# Mutating a minibinder against a bacterial glutaredoxin

A tyrosine sat on a loop of the target, flanked by a lysine and an arginine, offering a binder an aromatic ring with a positive charge on either side. The target was a glutaredoxin family protein from Acidobacteriota, possibly a single domain of it, and the binder was an 83-residue helical miniprotein.

Target sequence: MLHLTLYSRPGCHLCDDMKAAVTEVAETVPLQVQEIDISTDADLERRYGLEIPVLLVEGKKAAKYRVSVEDLRRILIGRT

Starting binder: GDVIEELERMIQRLKIAVRELARRNPNRRELVDQLRDVLNDAEQRVRRLKRMRASGGSGRRFRDKVETVLYIIENTMRRLRRQ

Here is the predicted structure of the unmutated complex.
């Protein structure tokens, strides 16, 4: 079971796209996904606000802005 | 019209604005460094767009990558306006 964190903001279409890619990969890879709205936390806004959406895999940054389903599968399989 | 030239012009204007922010705010190095990194990333993405167009890349893939650069530009502009 891989643990993913998705830093996002409401009204962010790239965030919606990245969430959709994660959801699709979750159909075939066991994932636990925590989505965090950075607009509720000033420290997260400071750290990630210029790069969202940001995807962490086991606490390490794996993607920002956009990731294809194919690339996400490669990233996750390399970590199993 | 050329979308790549327009992206380049937008990025250059933002680099100038970041330089001015840095001059006026010498104690905000973390923010300035983040803005510089984001704009350098945007420039690299534009270089890839130029290569993709030169090799006859797909319209949808090309448009998605343009949209990503515009998104970075817009986020940077919004952050600078709050300063």
């Amino acid at each position: 079971m891989l643990h993913l964190t998705l830093y996002s903001r409401p009204g962010c279409h790239l965030c919606d796209d990245m969430k959709a890619a994660v959801t699709e990969v979750a159909e075939t890879v066991p994932l636990q996904v925590q989505e965090i709205d950075i607009s509720t936390d000033a420290d997260l806004e400071r750290r990630y606000g210029l790069e969202i959406p940001v995807l962490l895999v086991e606490g390490k940054k794996a993607a920002k802005y956009r990731v294809s389903v194919e690339d996400l599968r490669r990233i996750l399989i390399g970590r199993t | 019209g050329d979308v790549i030239e327009e992206l380049e012009r937008m990025i250059q204007r933002l680099k100038i604005a970041v330089r001015e922010l840095a001059r006026r705010n010498p104690n905000r190095r973390e923010l300035v460094d983040q803005l510089r990194d984001v704009l350098n990333d945007a420039e690299q993405r534009v270089r890839r767009l130029k290569r993709m167009r030169a090799s006859g890349g797909s319209g949808r893939r090309f448009r998605d990558k343009v949209e990503t650069v515009l998104y970075i530009i817009e986020n940077t502009m919004r952050r600078l306006r709050r300063q």

The binder's second and third helices lay against that tyrosine, Tyr65, and reached the target's Leu14, Arg46 and Leu50. Each trial mutated the baseline, the best binder up to that point, and was compared with it. Nobody measured binding: every structure and outcome here was computed.

## Trial 1: Isoleucine in place of Asp41, leucine in place of Ile72

This pair was predicted to diminish binding sharply. On the binder's second helix, Asp41 had formed a salt bridge with the target's Lys64, while Ile72 on the third had rested against the target's Tyr65. The mutant could not be placed reliably on the target. Losing the charge or reshaping the hydrophobic contact could each have been responsible.

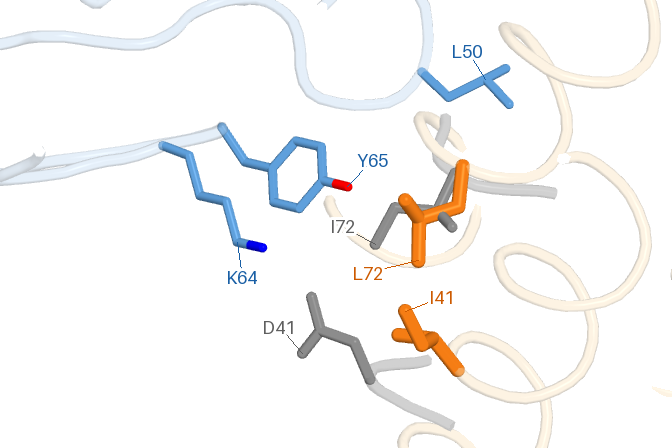
Isoleucine and leucine in place of Asp41 and Ile72, with old side chains in gray, new ones in orange, and the target's Leu50, Lys64 and Tyr65 in blue. Dashes in these pictures mark polar contacts in a single prediction; the text goes by what most predictions agree on, which may be fewer bonds.

## Trial 2: Leucine in place of Tyr71, isoleucine in place of Asn75

These third-helix mutations came out far behind in the prediction, with no trustworthy binding arrangement. Tyr71 had touched the target's Leu14 and Tyr65 and hydrogen-bonded to the backbone of its Ile52, whereas Asn75 had only grazed the surface. Leucine's side chain cannot hydrogen-bond, a plausible cost, though its effect was not tested alone.

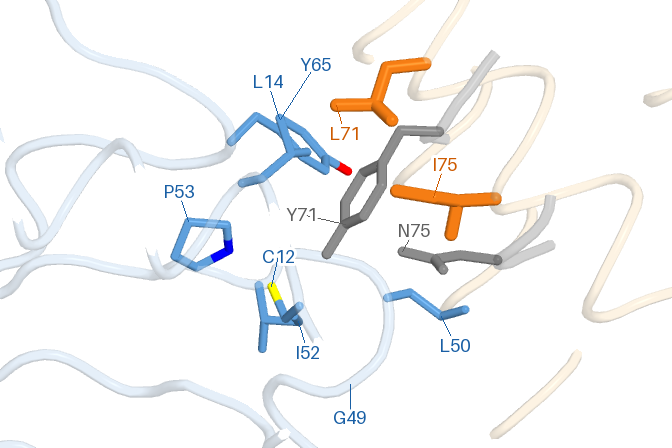
Leucine and isoleucine in place of Tyr71 and Asn75, near the target's Leu14, Leu50, Ile52 and Tyr65.

## Trial 3: Lysine in place of Arg28

The prediction was essentially unchanged. Position 28 lay in a binder loop, where neither side chain made lasting contact with the target, and the swap preserved the positive charge.

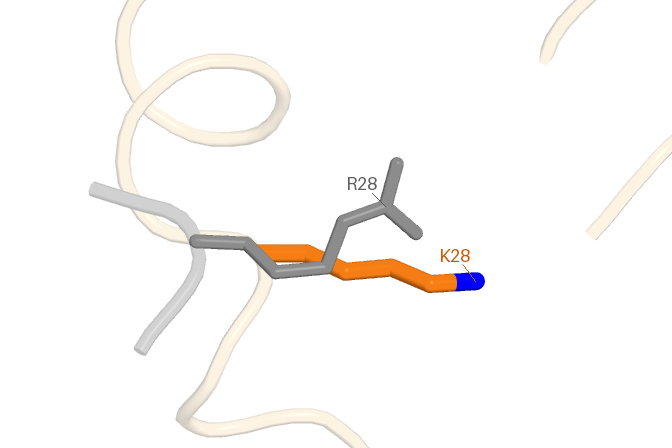
Lysine in place of Arg28, with no target residue near enough to show.

## Trial 4: Isoleucine in place of Val38, asparagine in place of Asp41

This design was a much poorer predicted binder. Isoleucine kept valine's contact with the target's Leu50 and also reached its Glu51. Neutral asparagine gave up the salt bridge to the target's Lys64, merely brushing that residue and Tyr65. The lost charge or the added bulk may have hurt, despite a new salt bridge from the binder's Asp64 to the target's Arg66.

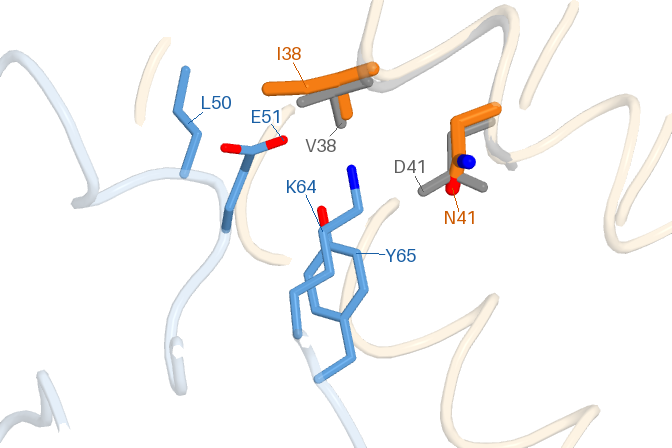
Isoleucine and asparagine in place of Val38 and Asp41, beside the target's Leu50, Glu51, Lys64 and Tyr65.

## Trial 5: Aspartate in place of Glu30, valine in place of Arg79

The mutant was expected to be a weaker binder. Glu30, on the second helix, had made a salt bridge with the target's Arg46, and the shorter aspartate lost touch with it. On the third helix, valine retained Arg79's contact with the target's Leu50. The binder's Asp64 again paired with the target's Arg66. The broken bridge was the visible loss, but neither mutation could be blamed alone.

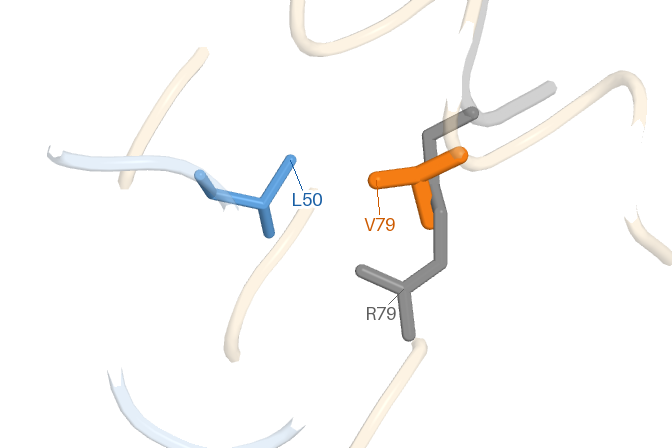
Valine in place of Arg79, next to the target's Leu50.

## Trial 6: Alanine in place of Arg79

Alanine came out about level in the prediction. Arginine had leaned on the target's Leu50, which the small methyl group scarcely reached. That contact apparently contributed little.

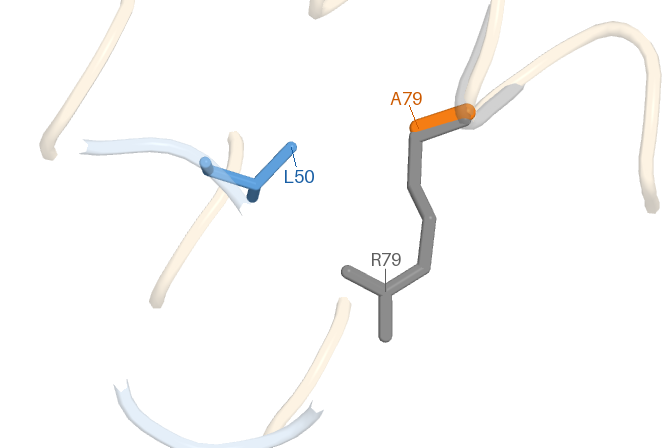
Alanine in place of Arg79, with the target's Leu50.

## Trial 7: Leucine in place of Glu67, threonine in place of Ile72

Together these were predicted to diminish binding greatly, and the complex became too uncertain to read. Both lay on the third helix, where Glu67 had skimmed the target's Arg66 and Ile72 had met its Tyr65. Threonine is branched like isoleucine but smaller and polar, so it may have covered the ring poorly. Leucine also removed a negative charge near the arginine.

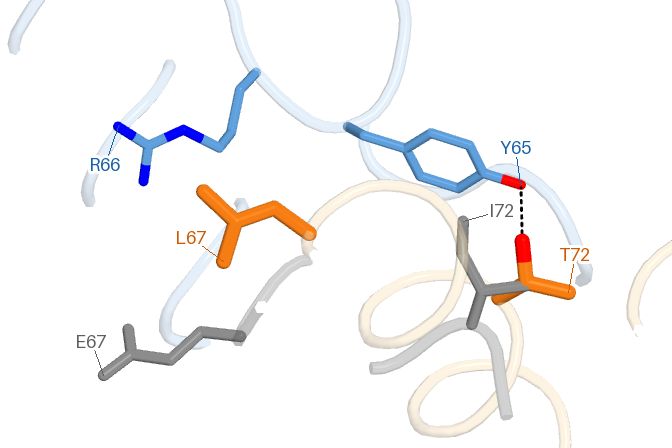
Leucine and threonine in place of Glu67 and Ile72, near the target's Tyr65 and Arg66.

## Trial 8: Tyrosine in place of Glu30, leucine in place of Val38

The prediction put this pair far behind. Tyrosine still lay against the target's Arg46, without the salt bridge, and leucine still touched its Leu50. Around that target leucine, the binder's Leu35 lost contact, Gln34 gained it, and Asn75 formed a backbone hydrogen bond. The reshuffling suggested that the larger side chains had disturbed how the helices sat.

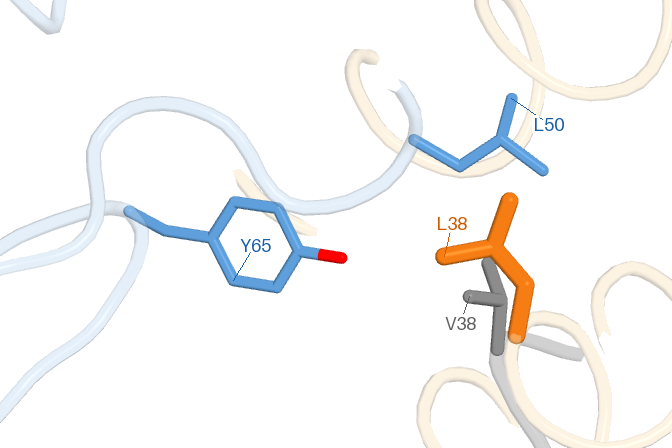
Leucine in place of Val38, beside the target's Leu50 and Tyr65.

## Trial 9: Isoleucine in place of both Glu30 and Asn75

Predicted binding stayed about the same. Ile30 lost contact with the target's Arg46, while Ile75 settled against its Leu50, which asparagine had hardly reached. A hydrophobic gain may have offset the lost salt bridge, or both changes may have mattered little. Ile75 being tolerated here made Leu71 the likelier problem in trial 2.

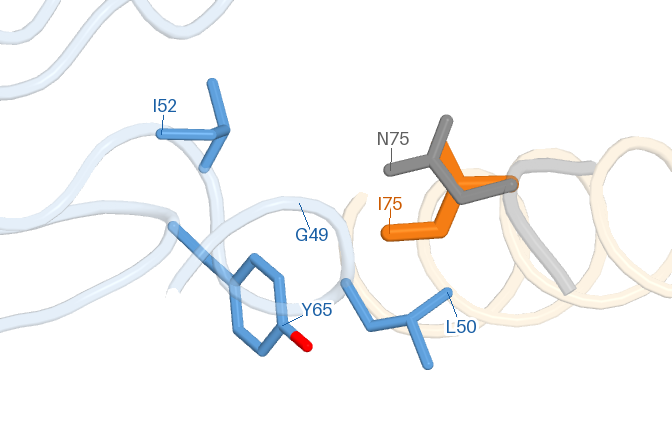
Isoleucine in place of Asn75, near the target's Gly49, Leu50, Ile52 and Tyr65.

## Trial 10: Asparagine in place of Asp41, alanine in place of Ile72

This combination was expected to be a far weaker binder, and no dependable complex emerged. It removed the charge that had paired with the target's Lys64 and most of the side chain that had met its Tyr65. Either loss could have loosened the hold on these adjacent residues.

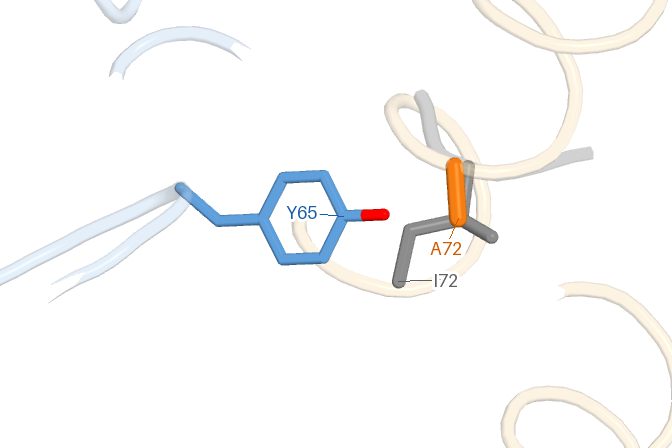
Alanine in place of Ile72, facing the target's Tyr65.

## Trial 11: Phenylalanine in place of Ile72

This single mutation made a far poorer predicted binder, with no convincing position on the target. Phenylalanine is hydrophobic too, but its rigid ring may not have fitted where isoleucine met the target's Tyr65. Alongside the paired trials with leucine, threonine and alanine, this suggested that shape mattered here as well as hydrophobicity.

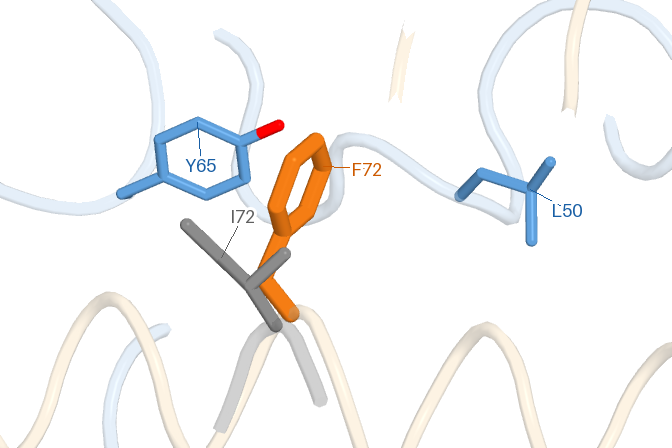
Phenylalanine in place of Ile72, near the target's Leu50 and Tyr65.

## Trial 12: Methionine in place of Asp41, tyrosine in place of Thr76

These mutations were predicted to diminish binding substantially. Methionine traded the salt bridge to the target's Lys64 for contact with its Tyr65. Position 76, on the third helix, stayed at the fringe of the target's Leu50. The binder's Gln34, Tyr71 and Asn75 gained interactions with the target's Leu50, Ile52 and Arg9, respectively. Those apparently could not repay the lost charge pairing, though Tyr76 may have carried its own cost.

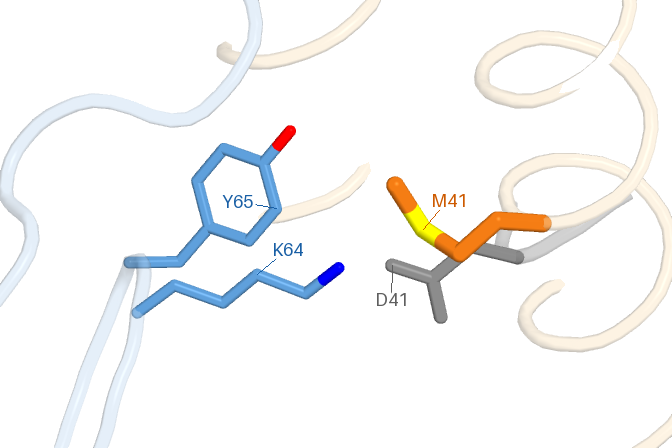
Methionine in place of Asp41, beside the target's Lys64 and Tyr65.

## Trial 13: Leucine in place of Arg45, glutamate in place of Asp64

This pair came out ahead in the prediction. On the second helix, leucine gave up Arg45's contact with the target's Tyr65. The binder's Asp41 now touched and hydrogen-bonded to that tyrosine, and its Tyr71 gained contact with the target's Ile52. On the third helix, Glu64 lay against the target's Arg66, as aspartate had.

Removing arginine may have freed room around the target's tyrosine, or glutamate's longer reach may have helped. Both mutations were carried into the new baseline.

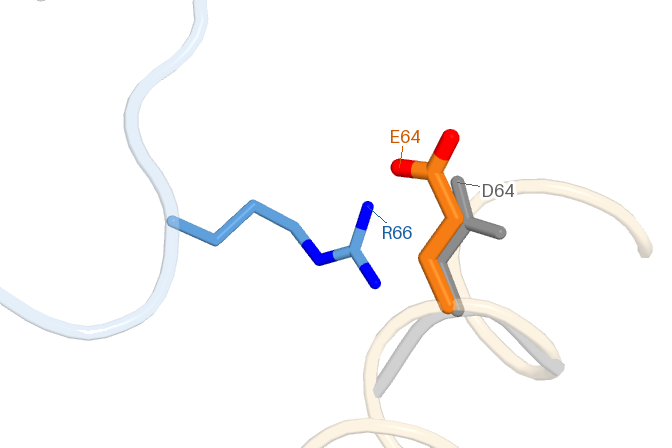
Glutamate in place of Asp64, next to the target's Arg66.

## Trial 14: Isoleucine in place of Glu30, leucine in place of Thr68

The result was a poorer predicted binder. Ile30 again lost the target's Arg46. On the third helix, leucine kept Thr68's contact with the target's Tyr65 but not its hydrogen bond to Arg66. That arginine also lost a salt bridge with the binder's Glu67 and close contact with its Glu64, gaining a backbone hydrogen bond to the latter instead. Threonine's hydroxyl may have organized this polar cluster, although Ile30 could have shared the blame.

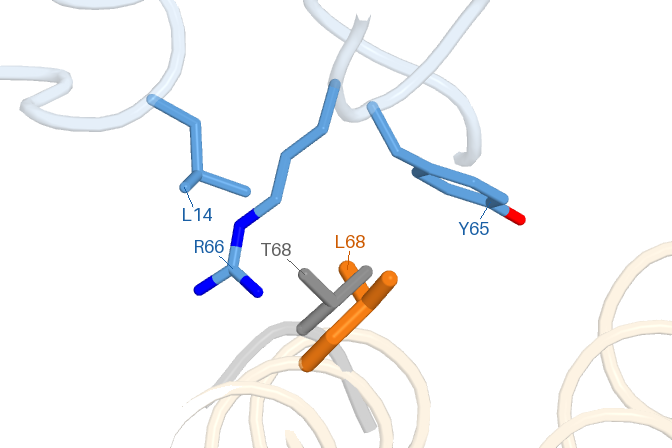
Leucine in place of Thr68, among the target's Leu14, Tyr65 and Arg66.

## Trial 15: Glutamate in place of Gln34

This mutant was expected to be a weaker binder. Gln34, on the second helix, had hydrogen-bonded to the backbone of the target's Arg46, while glutamate only brushed that residue and Leu50. Glutamine's amide can donate a hydrogen bond to a backbone carbonyl and a carboxylate cannot, which probably explained the decline.

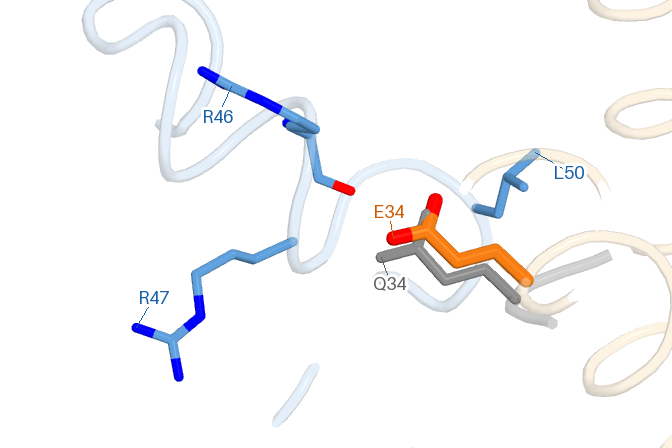
Glutamate in place of Gln34, near the target's Arg46, Arg47 and Leu50.

## Trial 16: Valine in place of Gln34, aspartate in place of Tyr71

This design fell far behind in the prediction, leaving its placement unresolved. Both original side chains had hydrogen-bonded to the target's backbone, at Arg46 and Ile52. Tyr71 had also nestled among the target's Cys12, Leu14, Ile52 and Tyr65. Valine offered no polar group, and a short, charged aspartate probably suited that largely nonpolar patch poorly.

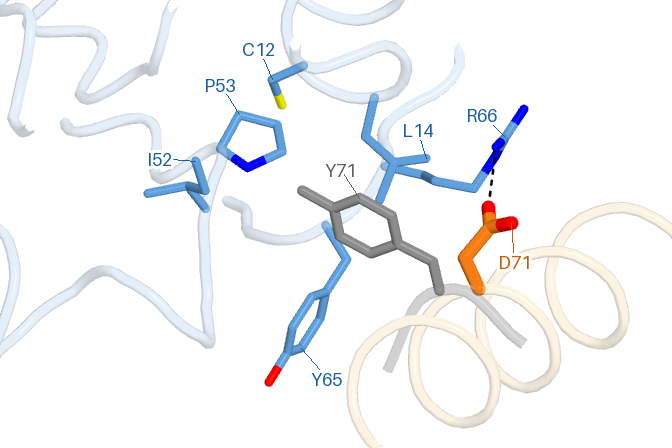
Aspartate in place of Tyr71, with the target's Cys12, Leu14, Ile52, Pro53 and Tyr65.

## Trial 17: Histidine in place of Tyr71

Histidine was predicted to boost binding. It kept the contact with the target's Leu14 and the hydrogen bond to the Ile52 backbone, while shedding tyrosine's other close contacts. The binder's Thr68 now reached the target's Leu14, and its Asn75 reached Leu50. A smaller ring that could still hydrogen-bond may have let the helix settle more snugly, although the binder's Arg78 came near the like-charged target Arg9. The mutation was kept.

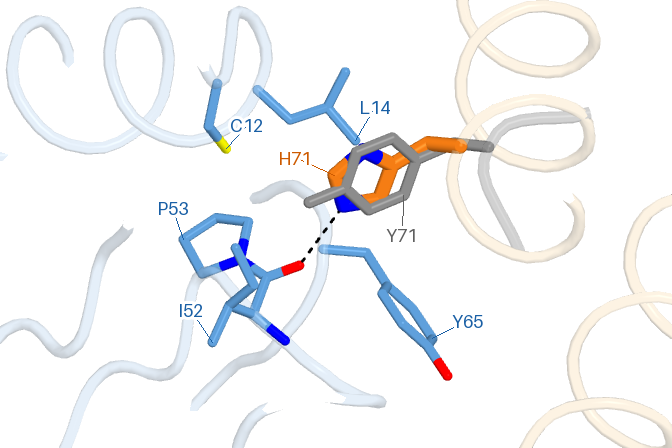
Histidine in place of Tyr71, with the target's Cys12, Leu14, Ile52, Pro53 and Tyr65.

## The final design

The best design carried leucine in place of Arg45, glutamate in place of Asp64 and histidine in place of Tyr71. It was a better predicted binder than the start, with a confidently modelled interface.

Final binder: GDVIEELERMIQRLKIAVRELARRNPNRRELVDQLRDVLNDAEQLVRRLKRMRASGGSGRRFREKVETVLHIIENTMRRLRRQ

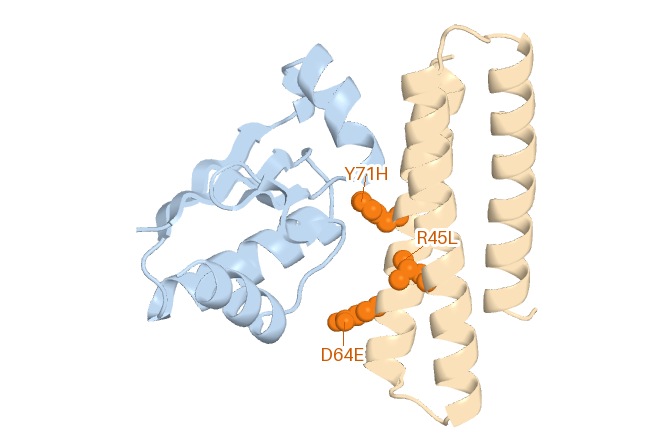
The final complex, with the target in pale blue, the binder in pale orange and the mutated side chains as orange spheres.

## What this target wants from a binder

On the binder's third helix, the predictions favored isoleucine at 72 against the target's Tyr65, and a compact, hydrogen-bonding ring at 71 to meet its Leu14 and Ile52 backbone. The best design surrounded the target's Arg66 with Thr68, Glu64 and Glu67, and the benefit of Glu64 could not be separated from that of Leu45.

On the second helix, they favored glutamine at 34 for the backbone of the target's Arg46, and aspartate at 41 for its Lys64 and Tyr65. Leu35 and Val38 supplied hydrophobic cover for the target's Leu50. Glu30's salt bridge seemed less essential, and positions 28 and 79 tolerated lysine and alanine, respectively.

The clearest things to avoid were phenylalanine at 72 and glutamate at 34, each unfavorable on its own. With evidence only from paired mutations, the predictions also argued against removing the charge at 41, enlarging Val38, losing the hydroxyl at 68, or putting leucine or aspartate at 71.